# Editing a nanobody against phosphocarrier protein HPr

The target is phosphocarrier protein HPr from Alphaproteobacteria.

Target sequence: MSENATGSATILDPTGLHARPAVKLARLAKTFDCSVEVAASPEGAWINAKSTNSLMKMKARNGAAIFIRARGAGADSAVCELVALISSNFGDD

Starting nanobody, numbered sequentially along the chain: QVQLVETGGGLVQPGGSLRLSCTASGFTSGPLYMRWVRQAPGKGLEWLSGIDSRLGDTTYADSVKGRFTISRDNAKNTLYLQMNSLQPDDTAVYFCAAITPVTDSGSGHFSVKEYWGQGTQVTVSS

Computed backbone of the complex, before any changes:
């Protein structure tokens, strides 16, 4: 299928994208061989979704939109899985 | 076409156990997240437990941790909730819910859709 994919989701955690959600997000992103990046706006800045430290530096707040993009084999699956994780409040729903 | 069906509810005495099942059908690629939620009489929805399909991580609300166990059989597309040490406060309708990705037509942009079962009644009473 496509080797480029995008998606978006809303941060539901009351504390935002703090250490615990960031670790879960990076763990999932690392399971994909493709490039996986996230941003707080559609224009960027785009950051490596496989880096917990970089994710925490985004300081994404409760209610913020997170934009996801992936490039490479499996990009569709990577974006799908990340959108689902964020939308399920990192499994804490 | 997509359907979630809960079974296993019923009447049980305090301290007893029940196992709930939720069978998923009609999903093209299978749901990415499944969870259990309950609604006690006169109360709002209370999330109980969730399980992720790729990493297998499980999570639990504090109110049920140690008493309830979520598990999933991918071959049968079935989600389970083993409920032990049931108390009258656990009386509720128990719902299965699942999250699956969808694409916007013509954009290649992914979002999600959530599906719910009809619920199964659990009553804990002498």
């Amino acid at each position: 299928m496509s080797e480029n994919a995008t998606g978006s989701a809303t941060i539901l955690d009351p504390t935002g994208l703090h250490a615990r959600p960031a670790v879960k997000l990076a763990r999932l992103a690392k399971t994909f061989d493709c490039s996986v990046e996230v941003a707080a706006s559609p224009e960027g800045a785009w950051i490596n979704a496989k880096s917990t430290n970089s994710l925490m530096k985004m300081k994404a707040r409760n209610g913020a939109a997170i934009f996801i993009r992936a490039r490479g084999a499996g990009a569709d699956s990577a974006v799908c899985e990340l959108v689902a994780l964020i939308s399920s409040n990192f499994g804490d729903d | 076409q997509v359907q979630l069906v809960e079974t296993g509810g019923g009447l049980v005495q305090p301290g007893g156990s029940l196992r709930l099942s939720c069978t998923a059908s009609g999903f093209t690629s299978g749901p990415l997240y499944m969870r259990w939620v309950r609604q006690a009489p006169g109360k709002g929805l209370e999330w109980l437990s969730g399980i992720d399909s790729r990493l297998g991580d499980t999570t639990y609300a504090d109110s049920v941790k140690g008493r309830f166990t979520i598990s999933r059989d991918n071959a049968k597309n079935t989600l389970y909730l083993q409920m032990n040490s049931l108390q009258p406060d656990d009386t509720a309708v128990y719902f299965c819910a699942a999250i699956t990705p969808v694409t916007d037509s013509g954009s290649g942009h992914f979002s999600v859709k959530e599906y719910w079962g009809q619920g199964t009644q659990v009553t804990v009473s002498s």

Every structure and binding outcome here is a prediction from a computed model, not a measurement.

## Round 1: proline 101 to alanine

Q: Is it true, as a colleague thinks, that changing the binder's proline 101 to alanine weakens binding?

A: No, predicted binding is stronger. In the binder's CDR3 loop, Pro101 rests against target Cys80, whereas alanine touches both Cys80 and Val83. Binder Val112 gives up Val83, and binder Arg54 gains a salt bridge to target Glu81. Removing the rigid ring may let the loop settle against this helix. This design becomes the parent sequence.

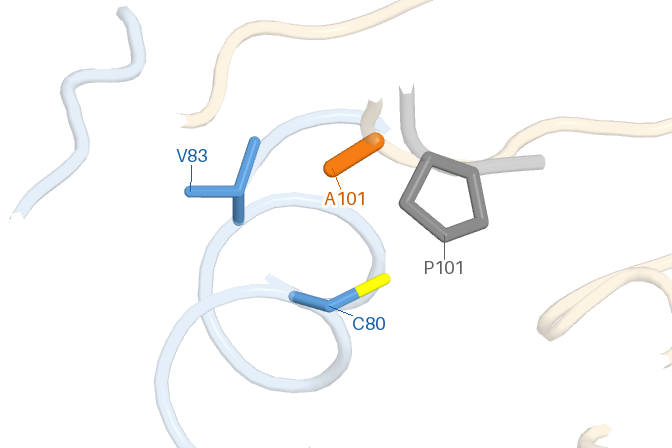
Proline 101 to alanine, with the old side chain gray, the new one orange, and target Cys80 and Val83 blue. Only one of the repeated predictions is pictured each time, with dashes for its possible hydrogen bonds; the text follows the consensus of the predictions, so the two can differ.

## Round 2: isoleucine 99 to leucine

Q: Consider isoleucine 99 to leucine. Does it raise, lower or preserve binding?

A: It preserves predicted binding. This CDR3 side chain shifts from target Ala84 and Ser88 to Ser87 and Ser88, apparently an even trade between similar hydrophobic shapes. The parent sequence stays.

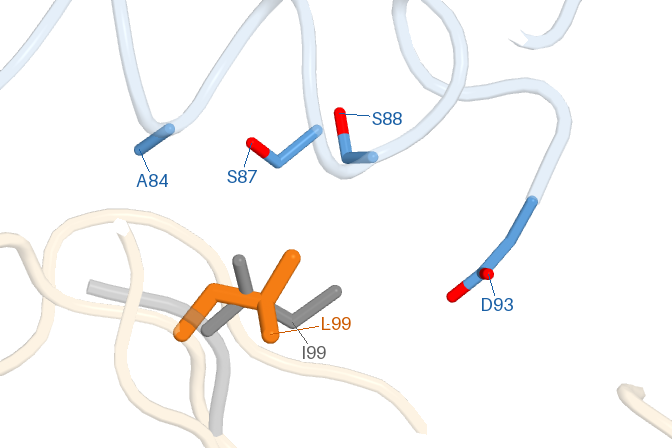
Isoleucine 99 to leucine, with target Ala84, Ser87 and Ser88.

## Round 3: glycine 108 to threonine

Q: Does glycine 108 to threonine impair binding?

A: No, modelled binding is left intact. Either residue joins CDR3 to target Thr6 through a hydrogen bond between backbones, and threonine's side chain adds no steady contact. The edit is not kept.

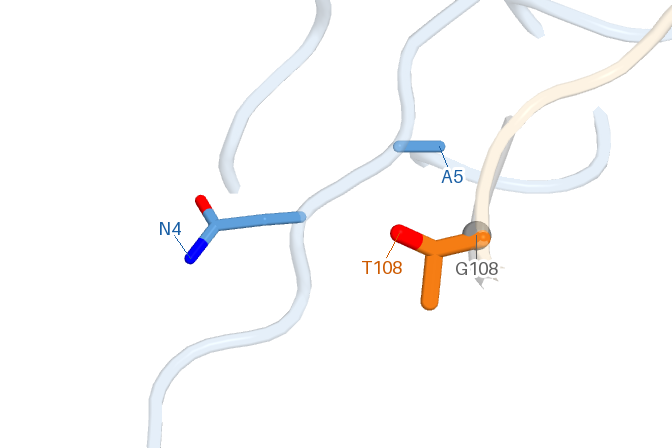
Glycine 108 to threonine, with target Asn4 and Ala5.

## Round 4: aspartate 57 to phenylalanine

Q: Does aspartate 57 to phenylalanine leave binding intact?

A: No, it severely impairs predicted binding. Asp57 in CDR2 forms a salt bridge with target Arg27, while phenylalanine only leans on target Lys24. A neutral ring seems a poor substitute for a negative charge beside this basic patch, and the edit is dropped.

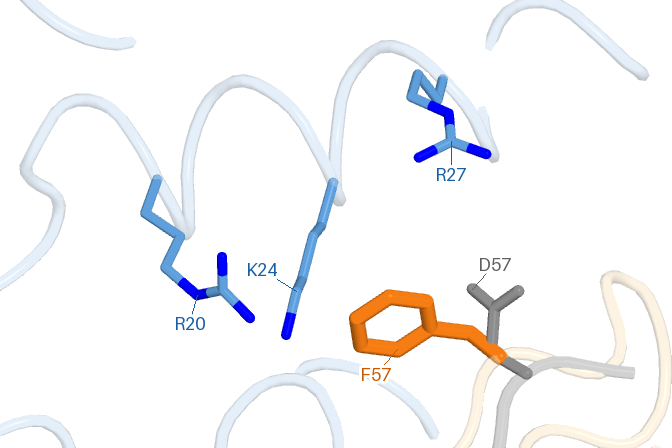
Aspartate 57 to phenylalanine, with target Arg20, Lys24 and Arg27.

## Round 5: glycine 30 to proline, histidine 109 to phenylalanine

Q: Is glycine 30 to proline, with histidine 109 to phenylalanine, an upgrade or a downgrade?

A: Neither; the prediction is a sideways move. Position 30 in CDR1 has no lasting target contact either way. In CDR3, Phe109 loses histidine's hydrogen bonds to target Thr6 and Ser8 but lies along Thr6, Gly7 and Ser8, so packing may compensate. Neither edit is kept.

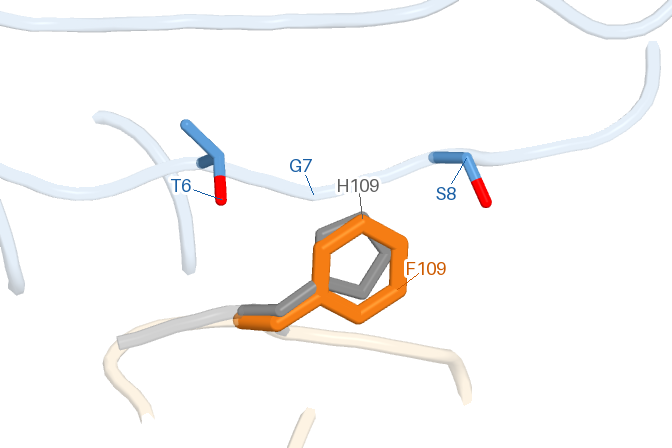
Histidine 109 to phenylalanine, with target Thr6, Gly7 and Ser8.

## Round 6: tyrosine 33 to arginine, histidine 109 to serine

Q: True or false: tyrosine 33 to arginine, with histidine 109 to serine, changes binding very little.

A: False; predicted binding deteriorates sharply. Tyr33 in CDR1 contacts target Ser88, Gly91 and Asp93; arginine hydrogen-bonds to the first two but leaves Asp93. Binder Ser109 only grazes target Thr6, losing histidine's packing and hydrogen bonds along that strand. Either edit could be responsible, and both are dropped.

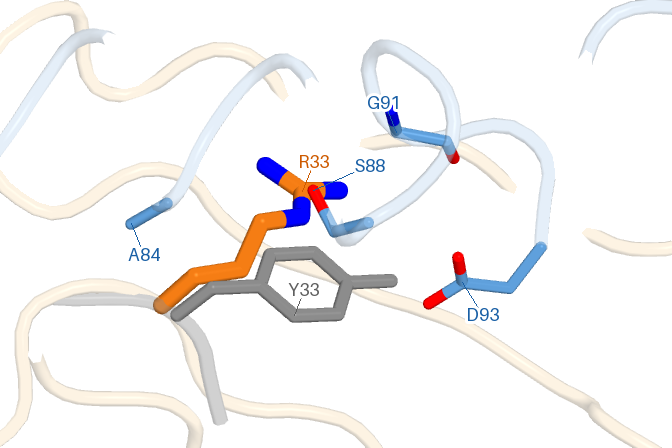
Tyrosine 33 to arginine, with target Ser88, Gly91 and Asp93.

## Round 7: tyrosine 33 to arginine, arginine 35 to glycine

Q: My colleague expects tyrosine 33 to arginine, with arginine 35 to glycine, to weaken binding. Do you agree?

A: Yes, computed binding is far poorer. Gly35 removes a CDR1 salt bridge to target Asp93. Binder Arg33 takes over that bridge but sits near target Lys24, another positive charge. Repulsion and lost packing may both contribute. The parent sequence stays.

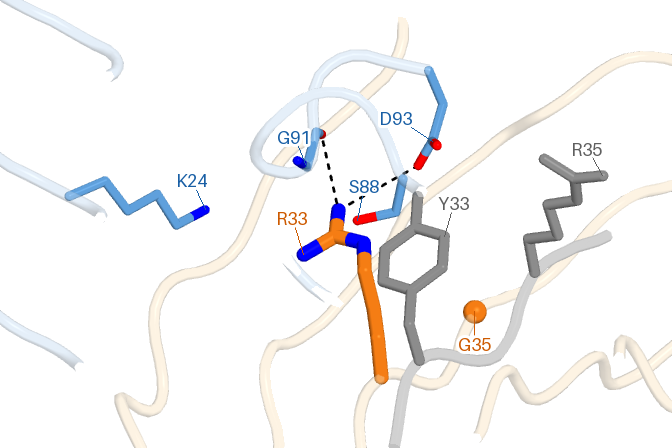
Tyrosine 33 to arginine and arginine 35 to glycine, with target Lys24, Gly91 and Asp93.

## Round 8: leucine 32 to tryptophan

Q: Consider leucine 32 to tryptophan. Does binding rise, fall or hold?

A: It holds in the model. Both CDR1 side chains touch target Cys80, Glu81 and Ala84, so the extra bulk finds no new partner. The edit is not kept.

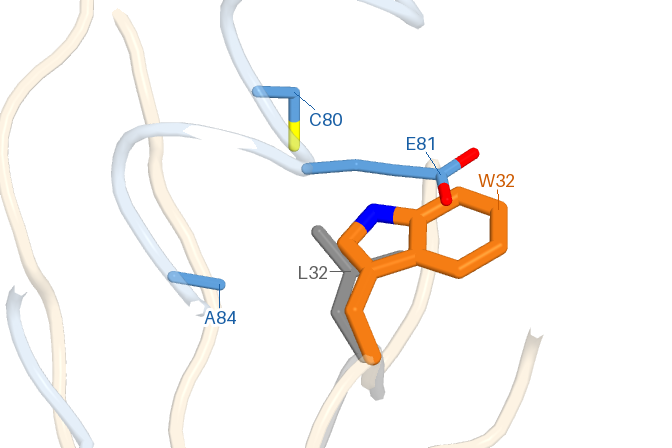
Leucine 32 to tryptophan, with target Cys80, Glu81 and Ala84.

## Round 9: arginine 35 to lysine

Q: Does arginine 35 to lysine impair binding?

A: No, predicted binding is about the same. Lysine loses arginine's packing against target Asp93 but retains the salt bridge, suggesting that charge matters more than shape here. The parent sequence keeps arginine.

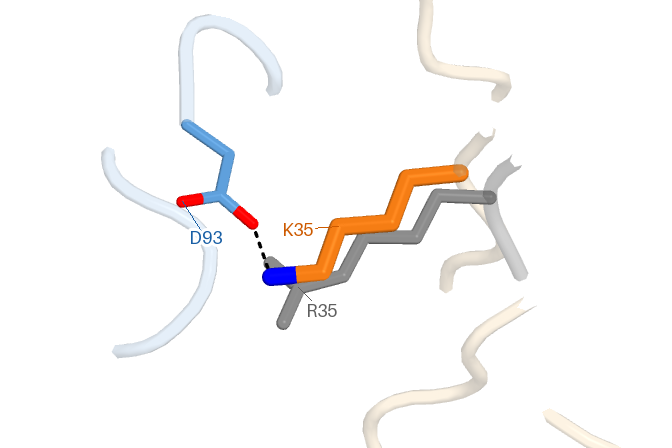
Arginine 35 to lysine, with target Asp93.

## Round 10: isoleucine 99 to leucine, glycine 108 to arginine

Q: Does isoleucine 99 to leucine, with glycine 108 to arginine, leave binding intact?

A: Yes, and predicted binding improves. Binder Arg108 keeps the backbone bond to target Thr6, adding packing on Ala5 and a salt bridge with Asp76. Binder Leu99 again shifts toward target Ser87, while the contacts gained in round 1 lapse. Because the leucine alone is neutral in round 2, arginine's reach to an acidic partner probably explains the gain. Both edits enter the parent sequence.

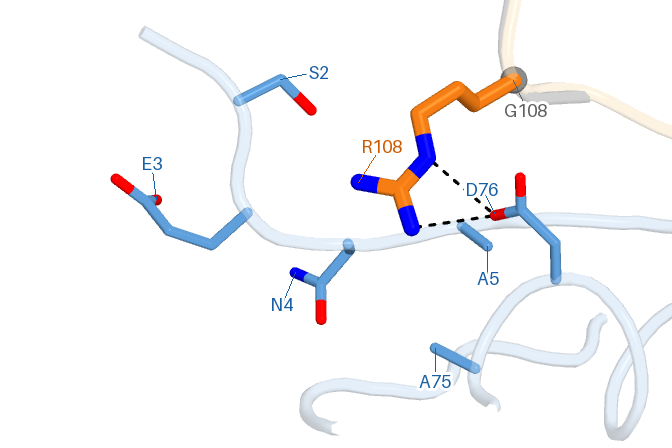
Glycine 108 to arginine, with target Ala5 and Asp76.

## Round 11: alanine 101 to proline, phenylalanine 110 to tyrosine

Q: Is alanine 101 to proline, with phenylalanine 110 to tyrosine, an upgrade or a downgrade?

A: Neither; modelled binding is comparable. Proline touches target Cys80, as alanine does. In CDR3, Tyr110 preserves the ring's contacts with target Asp76, Val79 and Cys80 and adds a hydrogen bond to Asp76. That bond might offset a cost of restoring proline, though the effects are not separated. Neither edit is kept.

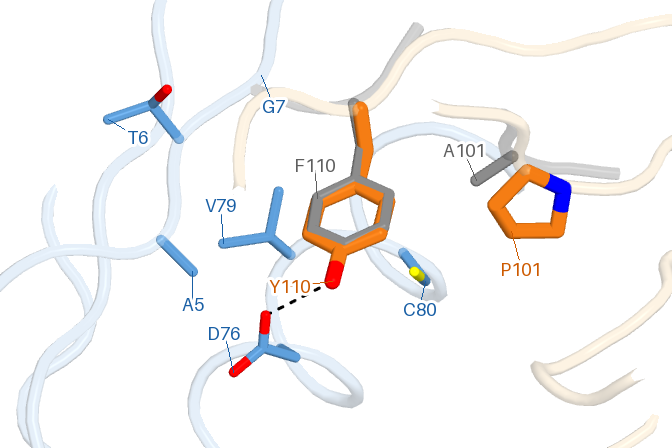
Alanine 101 to proline and phenylalanine 110 to tyrosine, with target Asp76, Val79 and Cys80.

## Round 12: arginine 54 to valine, histidine 109 to leucine

Q: True or false: arginine 54 to valine, with histidine 109 to leucine, hardly changes binding.

A: False; predicted binding deteriorates greatly. In the parent sequence, Arg54 of CDR2 lies against target Leu28, Phe32 and Glu81 and hydrogen-bonds to Thr31, while binder His109 bonds to target Thr6. Neither new side chain can form hydrogen bonds, but the variant cannot be placed reliably, so the cause is uncertain. Both edits are dropped.

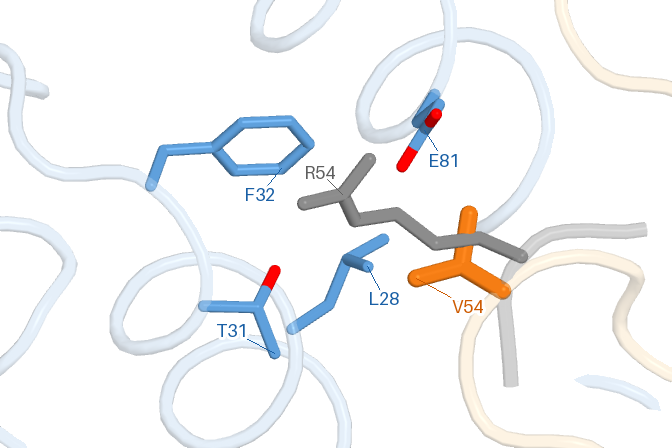
Arginine 54 to valine, with target Leu28, Thr31, Phe32 and Glu81.

## Round 13: leucine 99 to aspartate, histidine 109 to glutamine

Q: A colleague suspects that leucine 99 to aspartate, with histidine 109 to glutamine, weakens binding. Is that so?

A: Yes, predicted binding is much weaker. Binder Leu99 normally covers target Ser87 and Ser88, and binder His109 covers target Thr6 and Gly7. Burying a charge at 99 could be costly, but no dependable arrangement emerges to show this. The parent sequence stays.

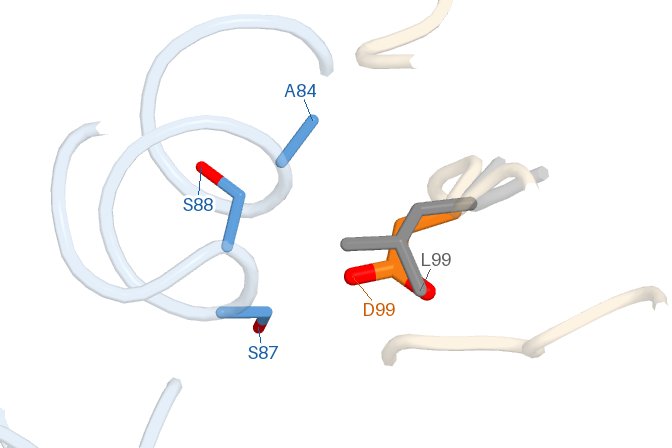
Leucine 99 to aspartate, with target Ala84, Ser87 and Ser88.

## Round 14: leucine 32 to aspartate, phenylalanine 110 to arginine

Q: Consider leucine 32 to aspartate with phenylalanine 110 to arginine. Do they raise, lower or preserve binding?

A: They preserve computed binding, although the binder sits differently. Its Asp32 loses hold of target Cys80 and Ala84. Its Arg110 leaves target Val79 and Cys80, keeps Asp76 and Thr6, and adds a backbone bond to Asn4. These contacts do not readily explain the tie. Neither edit is kept.

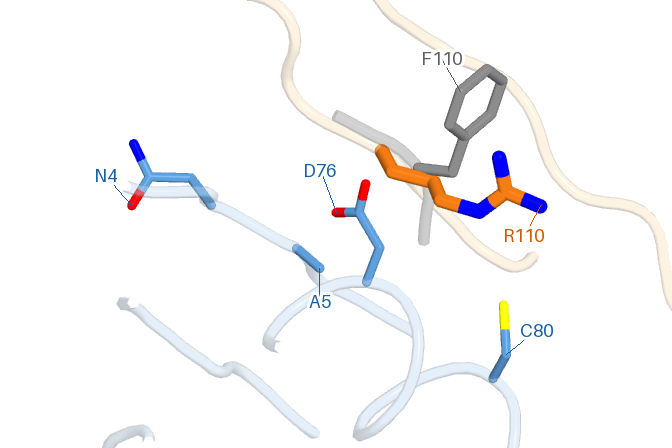
Phenylalanine 110 to arginine, with the old binder laid onto the new pose, beside target Asn4, Asp76 and Cys80.

## Round 15: arginine 35 to glutamine, arginine 54 to glutamate

Q: Does arginine 35 to glutamine, with arginine 54 to glutamate, impair binding?

A: Yes, predicted binding is badly impaired. The binder repositions: Gln35 lacks the bridge to target Asp93 and just brushes Ala19, while binder Glu54 pairs with target Lys30. Losing positive charge near target Asp93 and Glu81 plausibly undermines the original fit. Both edits are dropped.

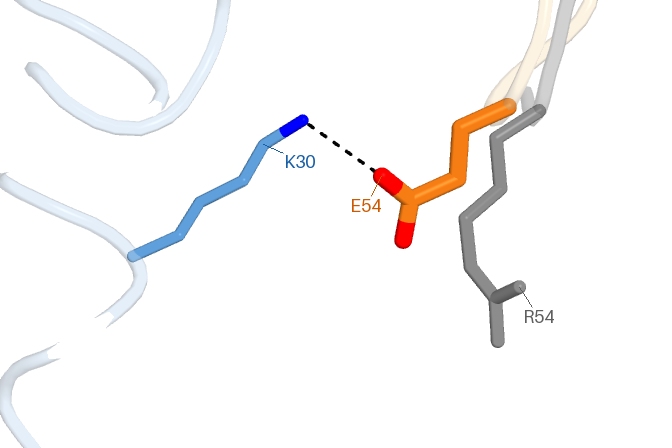
Arginine 54 to glutamate, with the old binder laid onto the new pose, beside target Lys30.

## Round 16: leucine 32 to proline, serine 53 to glycine

Q: Does leucine 32 to proline, with serine 53 to glycine, leave binding intact?

A: Yes, and it improves modelled binding. Binder Pro32 trades target Cys80 for Glu81 and keeps Ala84, while Gly53 in CDR2 loses serine's faint touch on Glu81. Nearby, binder Asp52 gains a salt bridge to target Lys24. Binder Arg54 regains its bridge to Glu81 and now packs against target Thr31 instead of hydrogen-bonding to it. Together the edits may reshape the loops to pair these charges. Both join the parent sequence.

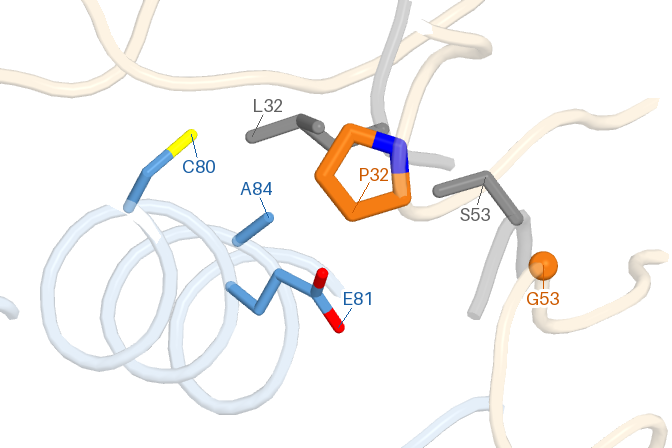
Leucine 32 to proline and serine 53 to glycine, with target Cys80, Glu81 and Ala84.

## Round 17: proline 32 to leucine, phenylalanine 110 to leucine

Q: Is proline 32 to leucine, with phenylalanine 110 to leucine, an upgrade or a downgrade?

A: A large predicted downgrade. Binder Leu32 now finds no steady partner, and Leu110 retains target Val79 but loses Asp76 and Cys80. CDR3 gains bonds to target Ser8, while its Arg108 releases target Glu3, Ala5 and Thr6. The loop may slip without the aromatic ring, though either edit could contribute. Both are dropped.

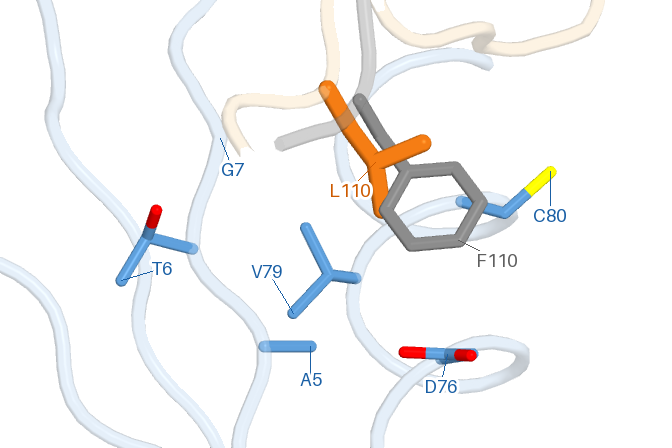
Phenylalanine 110 to leucine, with target Thr6, Asp76, Val79 and Cys80.

## Round 18: alanine 101 to tyrosine, histidine 109 to threonine

Q: True or false: alanine 101 to tyrosine, with histidine 109 to threonine, changes binding very little.

A: False; predicted binding falls steeply. Tyrosine may be too bulky where alanine meets target Cys80 and Val83, and threonine may not match histidine's reach to target Thr6 and Gly7. Without a trustworthy model of this complex, both ideas remain guesses. Neither edit is kept.

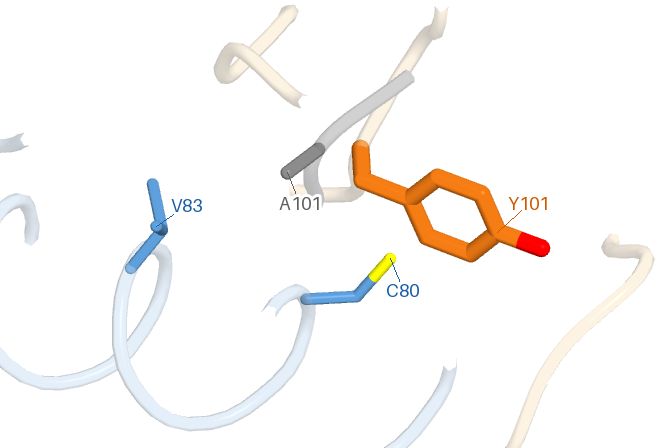
Alanine 101 to tyrosine, with target Cys80 and Val83.

## The final design

The best design comes from round 16: QVQLVETGGGLVQPGGSLRLSCTASGFTSGPPYMRWVRQAPGKGLEWLSGIDGRLGDTTYADSVKGRFTISRDNAKNTLYLQMNSLQPDDTAVYFCAALTAVTDSGSRHFSVKEYWGQGTQVTVSS

It carries leucine 32 to proline, serine 53 to glycine, isoleucine 99 to leucine, proline 101 to alanine and glycine 108 to arginine. Its predicted binding is far better than the starting nanobody's, and its interface is modelled with confidence.

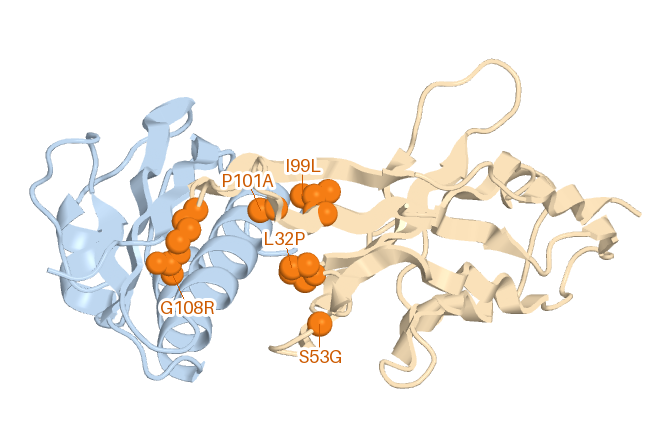
The final complex, with the target pale blue, the binder pale orange and the side chains that differ from the start as orange spheres.

## What this target wants

The predictions favor matched charges. Binder Asp52 and Asp57 face the basic patch of target Lys24 and Arg27. Arginine or lysine at binder position 35 meets target Asp93, and arginines at 54 and 108 meet target Glu81 and Asp76, respectively.

Along the target helix from Asp76 to Ser88, they favor fitted packing by the binder: leucine or isoleucine at 99, a small residue at 101 and an aromatic ring at 110, although arginine there is tolerated alongside Asp32 in another pose. Binder Tyr33 covers the helix's end, and Pro32 with Gly53 is favored as a pair. Binder positions 108 and 110 hold target Thr6 through their backbones, with histidine or phenylalanine between them.

The clearest thing to avoid is replacing the binder's charge at 57 with a hydrophobic ring. Paired edits also warn, less directly, against losing the binder's positive charges at 35 and 54, removing its rings at 33 and 109, or placing aspartate at 99, tyrosine at 101 or leucine at 110.